Designing a minibinder for a DUF2622 domain-containing protein

A methionine on one of the target's helices offers a binder two things to hold: a flexible nonpolar side chain and a backbone open to hydrogen bonding. The target is a DUF2622 domain-containing protein from Enterobacterales, and the binder has 91 residues. All structures here are computed, so every effect on binding is a prediction rather than a measurement.

Target sequence: MKIYTVRVELNDPASGDYDDLHKKMMTAGFSKTIESSEGIVYHLPDAEYEFKSETETIRTVLDKAYQVATGIKSGSRVLVTESAGRMWKGLKKV

Starting binder: SARYLRKPYFLNPETNVVFPPQSKLQRAAIREAYPEHYEKLIRLNEALRKIPLGDEAAFEAAVREYGSFLTEKQREAFLRTVLAAARRLLQ

At the start, binder L25, Q26 and A29, in helix 1, gather around that methionine, target M26. In the binder's strand 2, V17 rests on target F51 and K64, and F19 covers target A28 and G29. Binder helix 4 meets target M1, E54 and T55. Each step alters the incumbent, the best design so far, and substitutions always belong to the binder.

1. Do Q26→N and A85→R cost us any binding? Prediction: Yes, binding weakens, and the incumbent stays. Binder Q26 hydrogen-bonds to the backbone of target M26 and G29, while A85 lies against target E54. The variant has no reliable pose. The shorter asparagine may fail to reach the backbone, but the arginine could also be responsible.

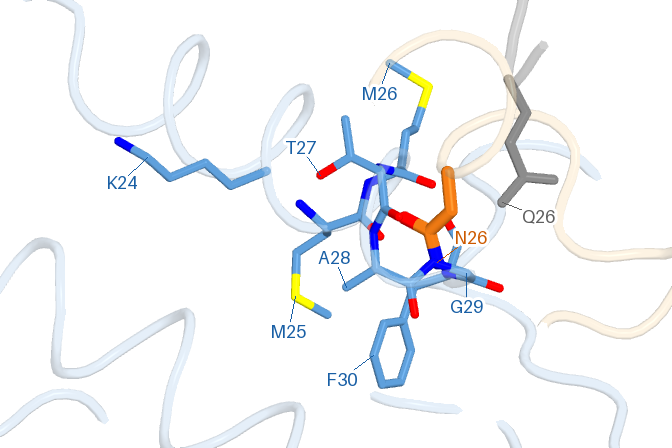
Q26→N overlaid on the earlier pose near target M26 and G29, with the old side chain gray, the new one orange and target residues blue. Each close-up shows one of several predicted models, with close polar atoms joined by dashes; the text follows the consensus of the predictions, so the two can differ.

2. Do S23→K, Q26→V and I30→L improve, impair or maintain binding? Prediction: They likely impair it and are dropped. Binder S23, in a loop, and I30, in helix 1, only graze the target. Valine cannot make glutamine's side-chain hydrogen bonds, a plausible cause, though the variant's placement is too uncertain to tell.

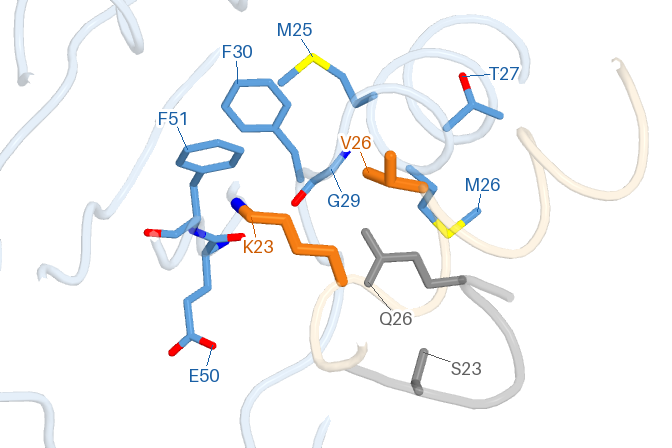
Q26→V and S23→K overlaid on the earlier pose near target M26, G29 and F30.

3. Should E14→F and Q22→R be avoided? Prediction: As a pair, yes; binding drops, and neither is kept. Of these binder loop residues, E14 has no lasting contact and Q22 leans on target S31. The variant finds no dependable position, so its contacts offer no explanation.

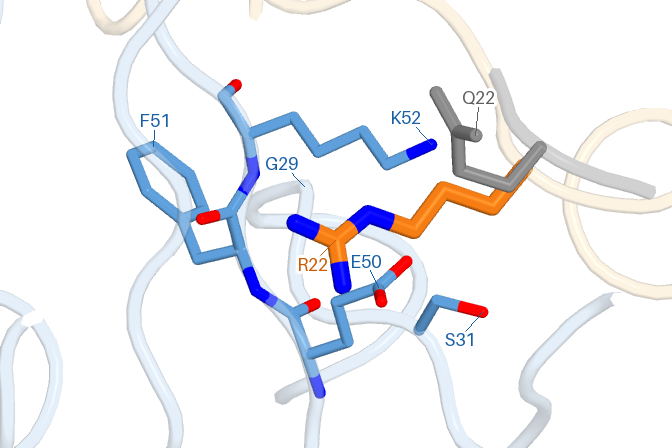
Q22→R overlaid on the earlier pose near target S31, E50 and K52.

4. Is the binder worse than the incumbent after Y9→F, F19→A and L25→I? Prediction: Yes, it binds worse and is set aside. Binder Y9 brushes target E54, L25 touches target M26, and F19 covers target A28 and G29. Such small residues leave room for a ring that alanine probably cannot replace, but three changes and an unresolved pose leave the cause open.

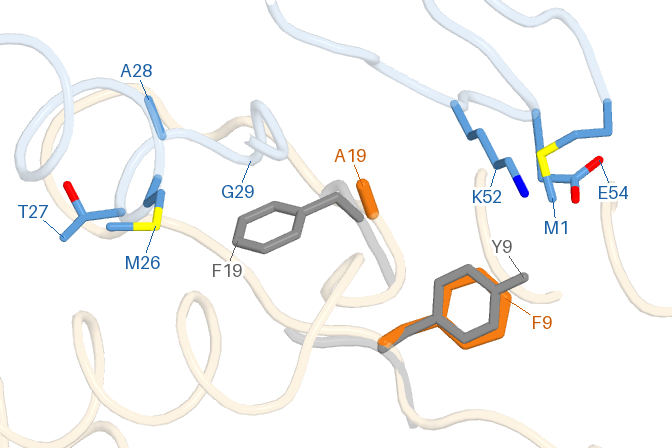
F19→A and Y9→F overlaid on the earlier pose near target A28, G29 and E54.

5. May we ask whether Y9→K is bad news for binding? Prediction: Neither good nor bad, so the incumbent stays. This binder loop position gives up its faint touch on target E54, while binder I30 settles against target T27. Despite its opposite charge, the lysine forms no steady pair with E54.

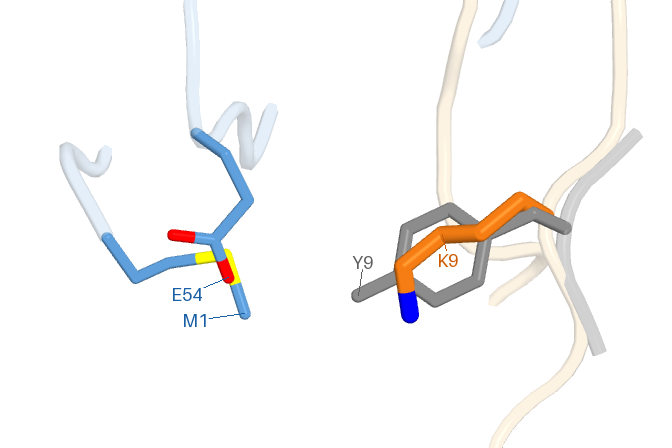
Y9→K with target M1 and E54.

6. Is there a binding cost to Q26→N, A29→S and A86→I? Prediction: Yes, binding falls, and all are discarded. Binder Q26 and A29 both touch target M26, whereas A86 has no stable contact. The variant cannot be placed with confidence. Every replacement of Q26 so far accompanies a loss, which suggests it matters, although none is tested alone.

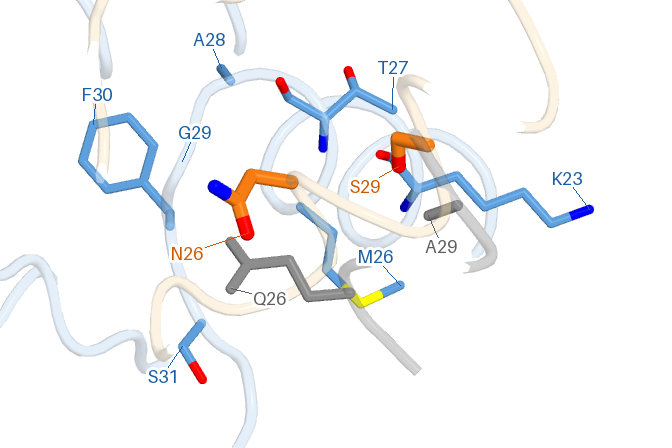
Q26→N and A29→S overlaid on the earlier pose near target M26 and G29.

7. Would I30→W improve, impair or maintain binding? Prediction: It likely maintains it and is not adopted. Isoleucine skims target M26 and T27; the larger tryptophan rests on T27, as does binder A33 now. Extra packing here seems to add little.

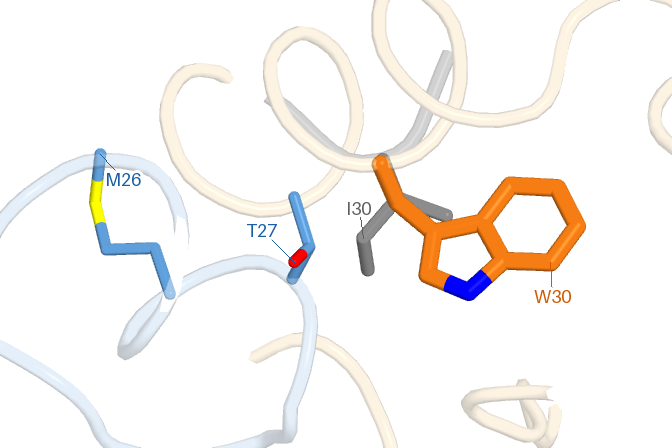
I30→W with target M26 and T27.

8. Should we avoid combining A29→N, A33→S and A85→R? Prediction: Yes, binding drops, and the incumbent stands. These binder alanines lie by target M26, T27 and E54, respectively. Larger, more polar groups may fit poorly there, but no trustworthy pose shows what they do.

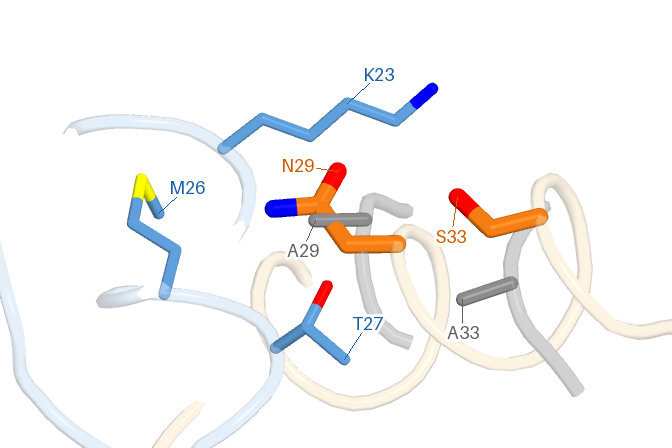
A29→N and A33→S with target K23, M26 and T27.

9. Does V17→T make a worse binder than the incumbent? Prediction: No, it binds better and is carried forward. Valine contacts target F51 and K64, while threonine contacts F51 and A28. Binder N12, in strand 1, adds a hydrogen bond and packing with target T27, which binder I30 also meets. Threonine keeps valine's branched shape but adds a hydroxyl, which may suit this partly polar spot.

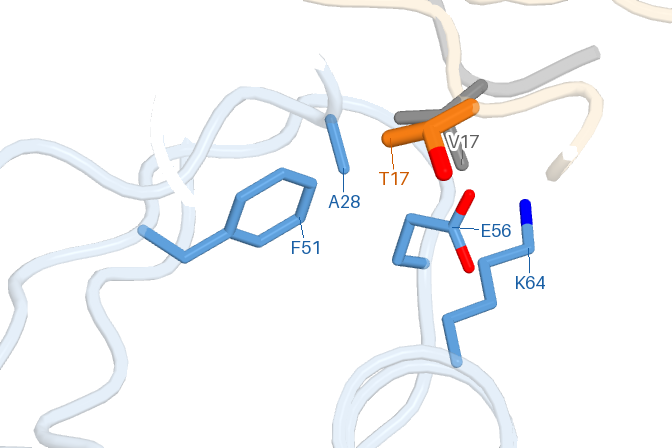
V17→T with target A28, F51 and K64.

10. Might L83→R be bad news for binding? Prediction: No, it is good news, and the arginine stays. Neither side chain at this helix 4 position makes steady contact with the target, so contacts do not explain the gain.

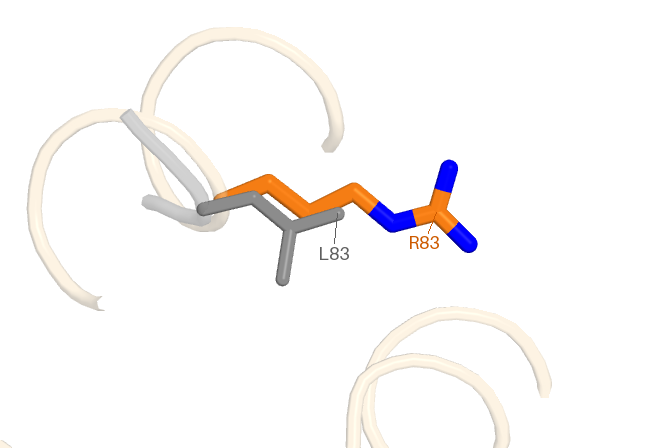
L83→R, with no target residue close enough to draw.

11. Do L25→E, I30→Y and K50→G cost anything in binding? Prediction: No, binding gains, and all three join the incumbent. Binder E25 keeps leucine's contact with target M26 and adds a salt bridge to target K32. Binder Y30 meets target T27 as isoleucine does, and position 50, in helix 2, has no steady partner. Elsewhere, binder T17 trades a hydrogen bond for packing on target A28, while binder T15 and N16 lose contacts with target A28 and K64, respectively. The salt bridge may outweigh these losses, but its effect is not isolated.

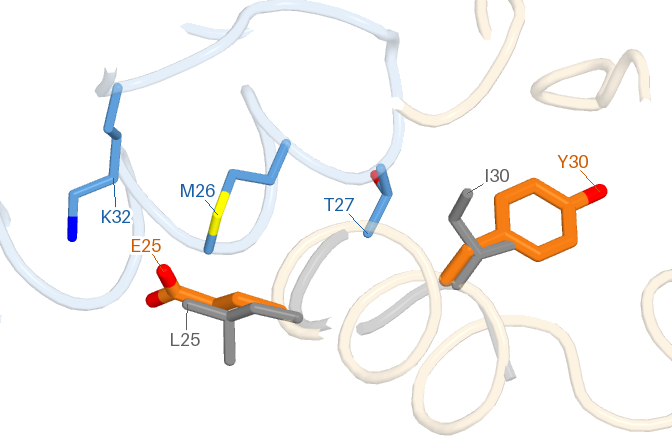
L25→E and I30→Y with target M26, T27 and K32.

12. Does T81→A improve, impair or maintain binding? Prediction: It likely impairs it, so threonine remains. Binder T81 hydrogen-bonds to target T55, which alanine hardly reaches. Removing the hydroxyl probably loosens a tie between helix 4 and this target loop.

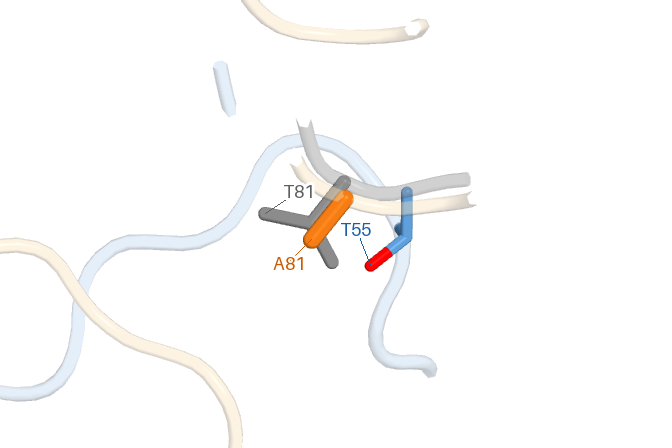
T81→A with target T55.

13. Should T17→V with E25→L be avoided? Prediction: Yes, binding drops sharply, and the incumbent holds. Valine shifts from target A28 back to K64, and leucine forfeits the salt bridge to target K32. Binder N12 and E14 lose hydrogen bonds to target T27 and Q67, respectively, and binder Y30 leaves T27. Regained contacts at binder T15 and Q22 apparently cannot compensate. The result supports polar side chains at 17 and 25 without dividing the credit.

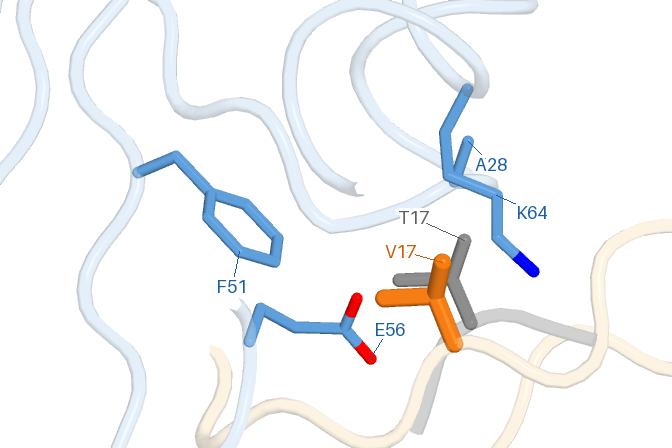
T17→V with target A28, F51 and K64.

14. Is the binder worse after K7→E and R27→E? Prediction: No, it binds better and becomes the incumbent. Neither loop position 7 nor helix 1 position 27 holds the target steadily, before or after. Binder K7 lies near target K52 in the starting model, so reduced charge repulsion is possible, but direct contacts give no explanation.

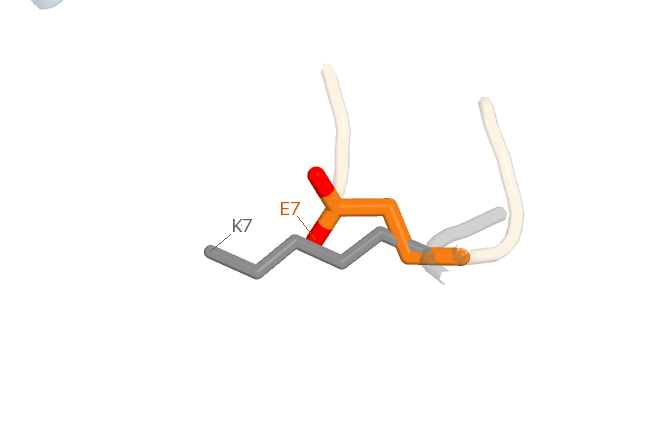
K7→E, with no target residue close enough to draw.

15. May we ask if T15→P is bad news for binding? Prediction: Neither good nor bad, and it is not kept. In this binder loop, threonine touches target K64, and proline extends the contact to Q67 and V68. Binder N16 and Q26 gain hydrogen bonds, but binder N12 loses its bonds to target T27. The gains and losses may cancel.

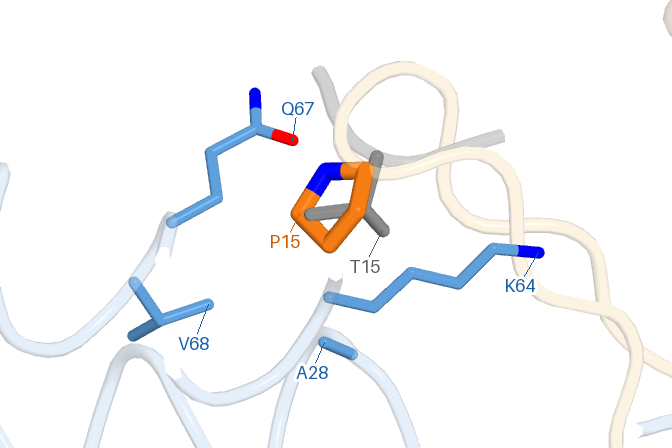
T15→P with target K64, Q67 and V68.

16. Do E14→S, T15→Y and N16→S cost us binding? Prediction: No, binding strengthens, and all are retained. Binder S14 preserves a backbone hydrogen bond to target Q67. Binder position 15 moves from target K64 onto Q67 and V68, and S16 makes a backbone hydrogen bond to K64, which asparagine only grazes. Binder Q26 gains packing on target G29 as binder Y30 leaves target T27. A broad ring between small residues may fit this target helix well, though the credit belongs to the set.

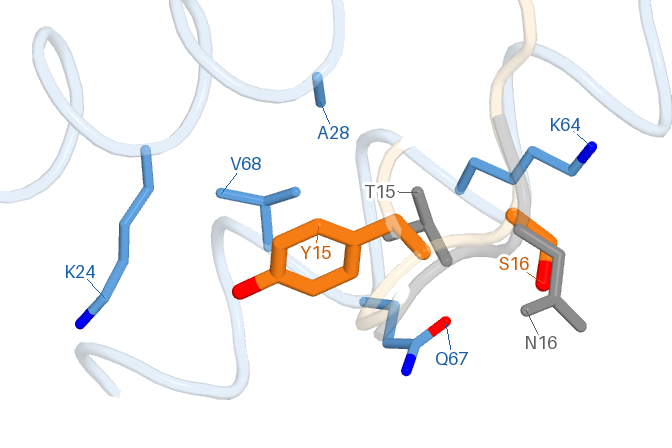
T15→Y and N16→S with target K64, Q67 and V68.

17. Do N12→D, Q22→R and A85→H improve, impair or maintain binding? Prediction: They likely impair it greatly and are rejected. Binder D12 gains a salt bridge to target K64 but lacks asparagine's hydrogen bonds to target T27. Binder positions 22 and 85 go from glancing to closer contact: R22 pairs with target E50 while approaching the like-charged K52, and H85 rests on target E54. Binder S14, T17 and F19 each lose a contact. Aspartate's inability to donate hydrogen bonds and repulsion at the arginine are both plausible causes.

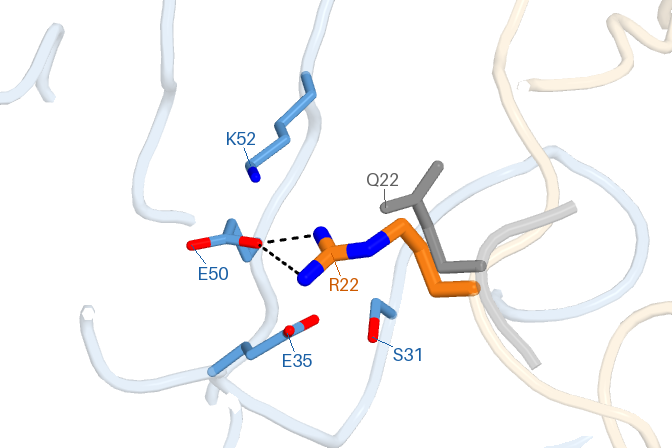
Q22→R with target S31, E50 and K52.

The best design is the incumbent from step 16, predicted to bind far better than the start and modeled with a confident interface. It carries K7→E, E14→S, T15→Y, N16→S, V17→T, L25→E, R27→E, I30→Y, K50→G and L83→R.

Final binder: SARYLREPYFLNPSYSTVFPPQSKEQEAAYREAYPEHYEKLIRLNEALRGIPLGDEAAFEAAVREYGSFLTEKQREAFLRTVRAAARRLLQ

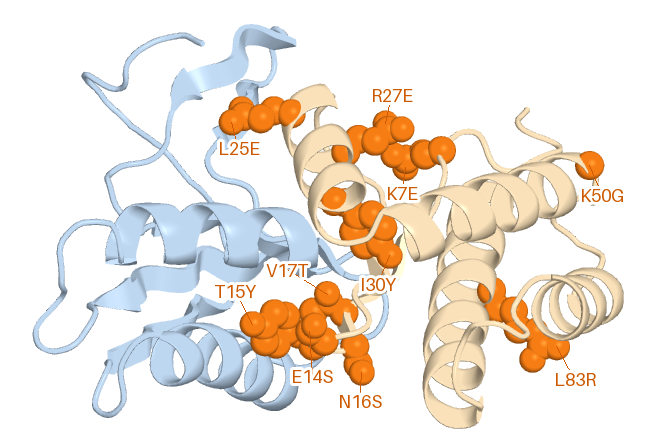
The final complex, with the target pale blue, the binder pale orange and side chains that differ from the start as orange spheres.

The predictions favor a binder that combines hydrogen bonds with close packing along target M26 to F30. That means amides at binder 12 and 26, with asparagine bonding to target T27 and glutamine reaching the backbone of target M26 and F30. It also means threonine at 17, bonding to the backbone of target A28, and phenylalanine at 19, covering target T27 to G29. Around this core, the models favor binder S14, Y15 and S16 against target K64, Q67 and V68, a hydroxyl at 81 for target T55, and binder A84 and R88 at target E54, where the arginine forms a salt bridge. Of these positions, 17 and 81 have the clearest support from single substitutions.

Glutamates at binder 7, 25 and 27 and arginine at 83 accompany predicted gains, though none holds a steady contact in the final model. The predictions argue against removing the hydroxyl at 17 or 81 and, less certainly, against replacing binder N12, F19, Q26 or A29 or enlarging Q22 or A85, changes seen only in combinations.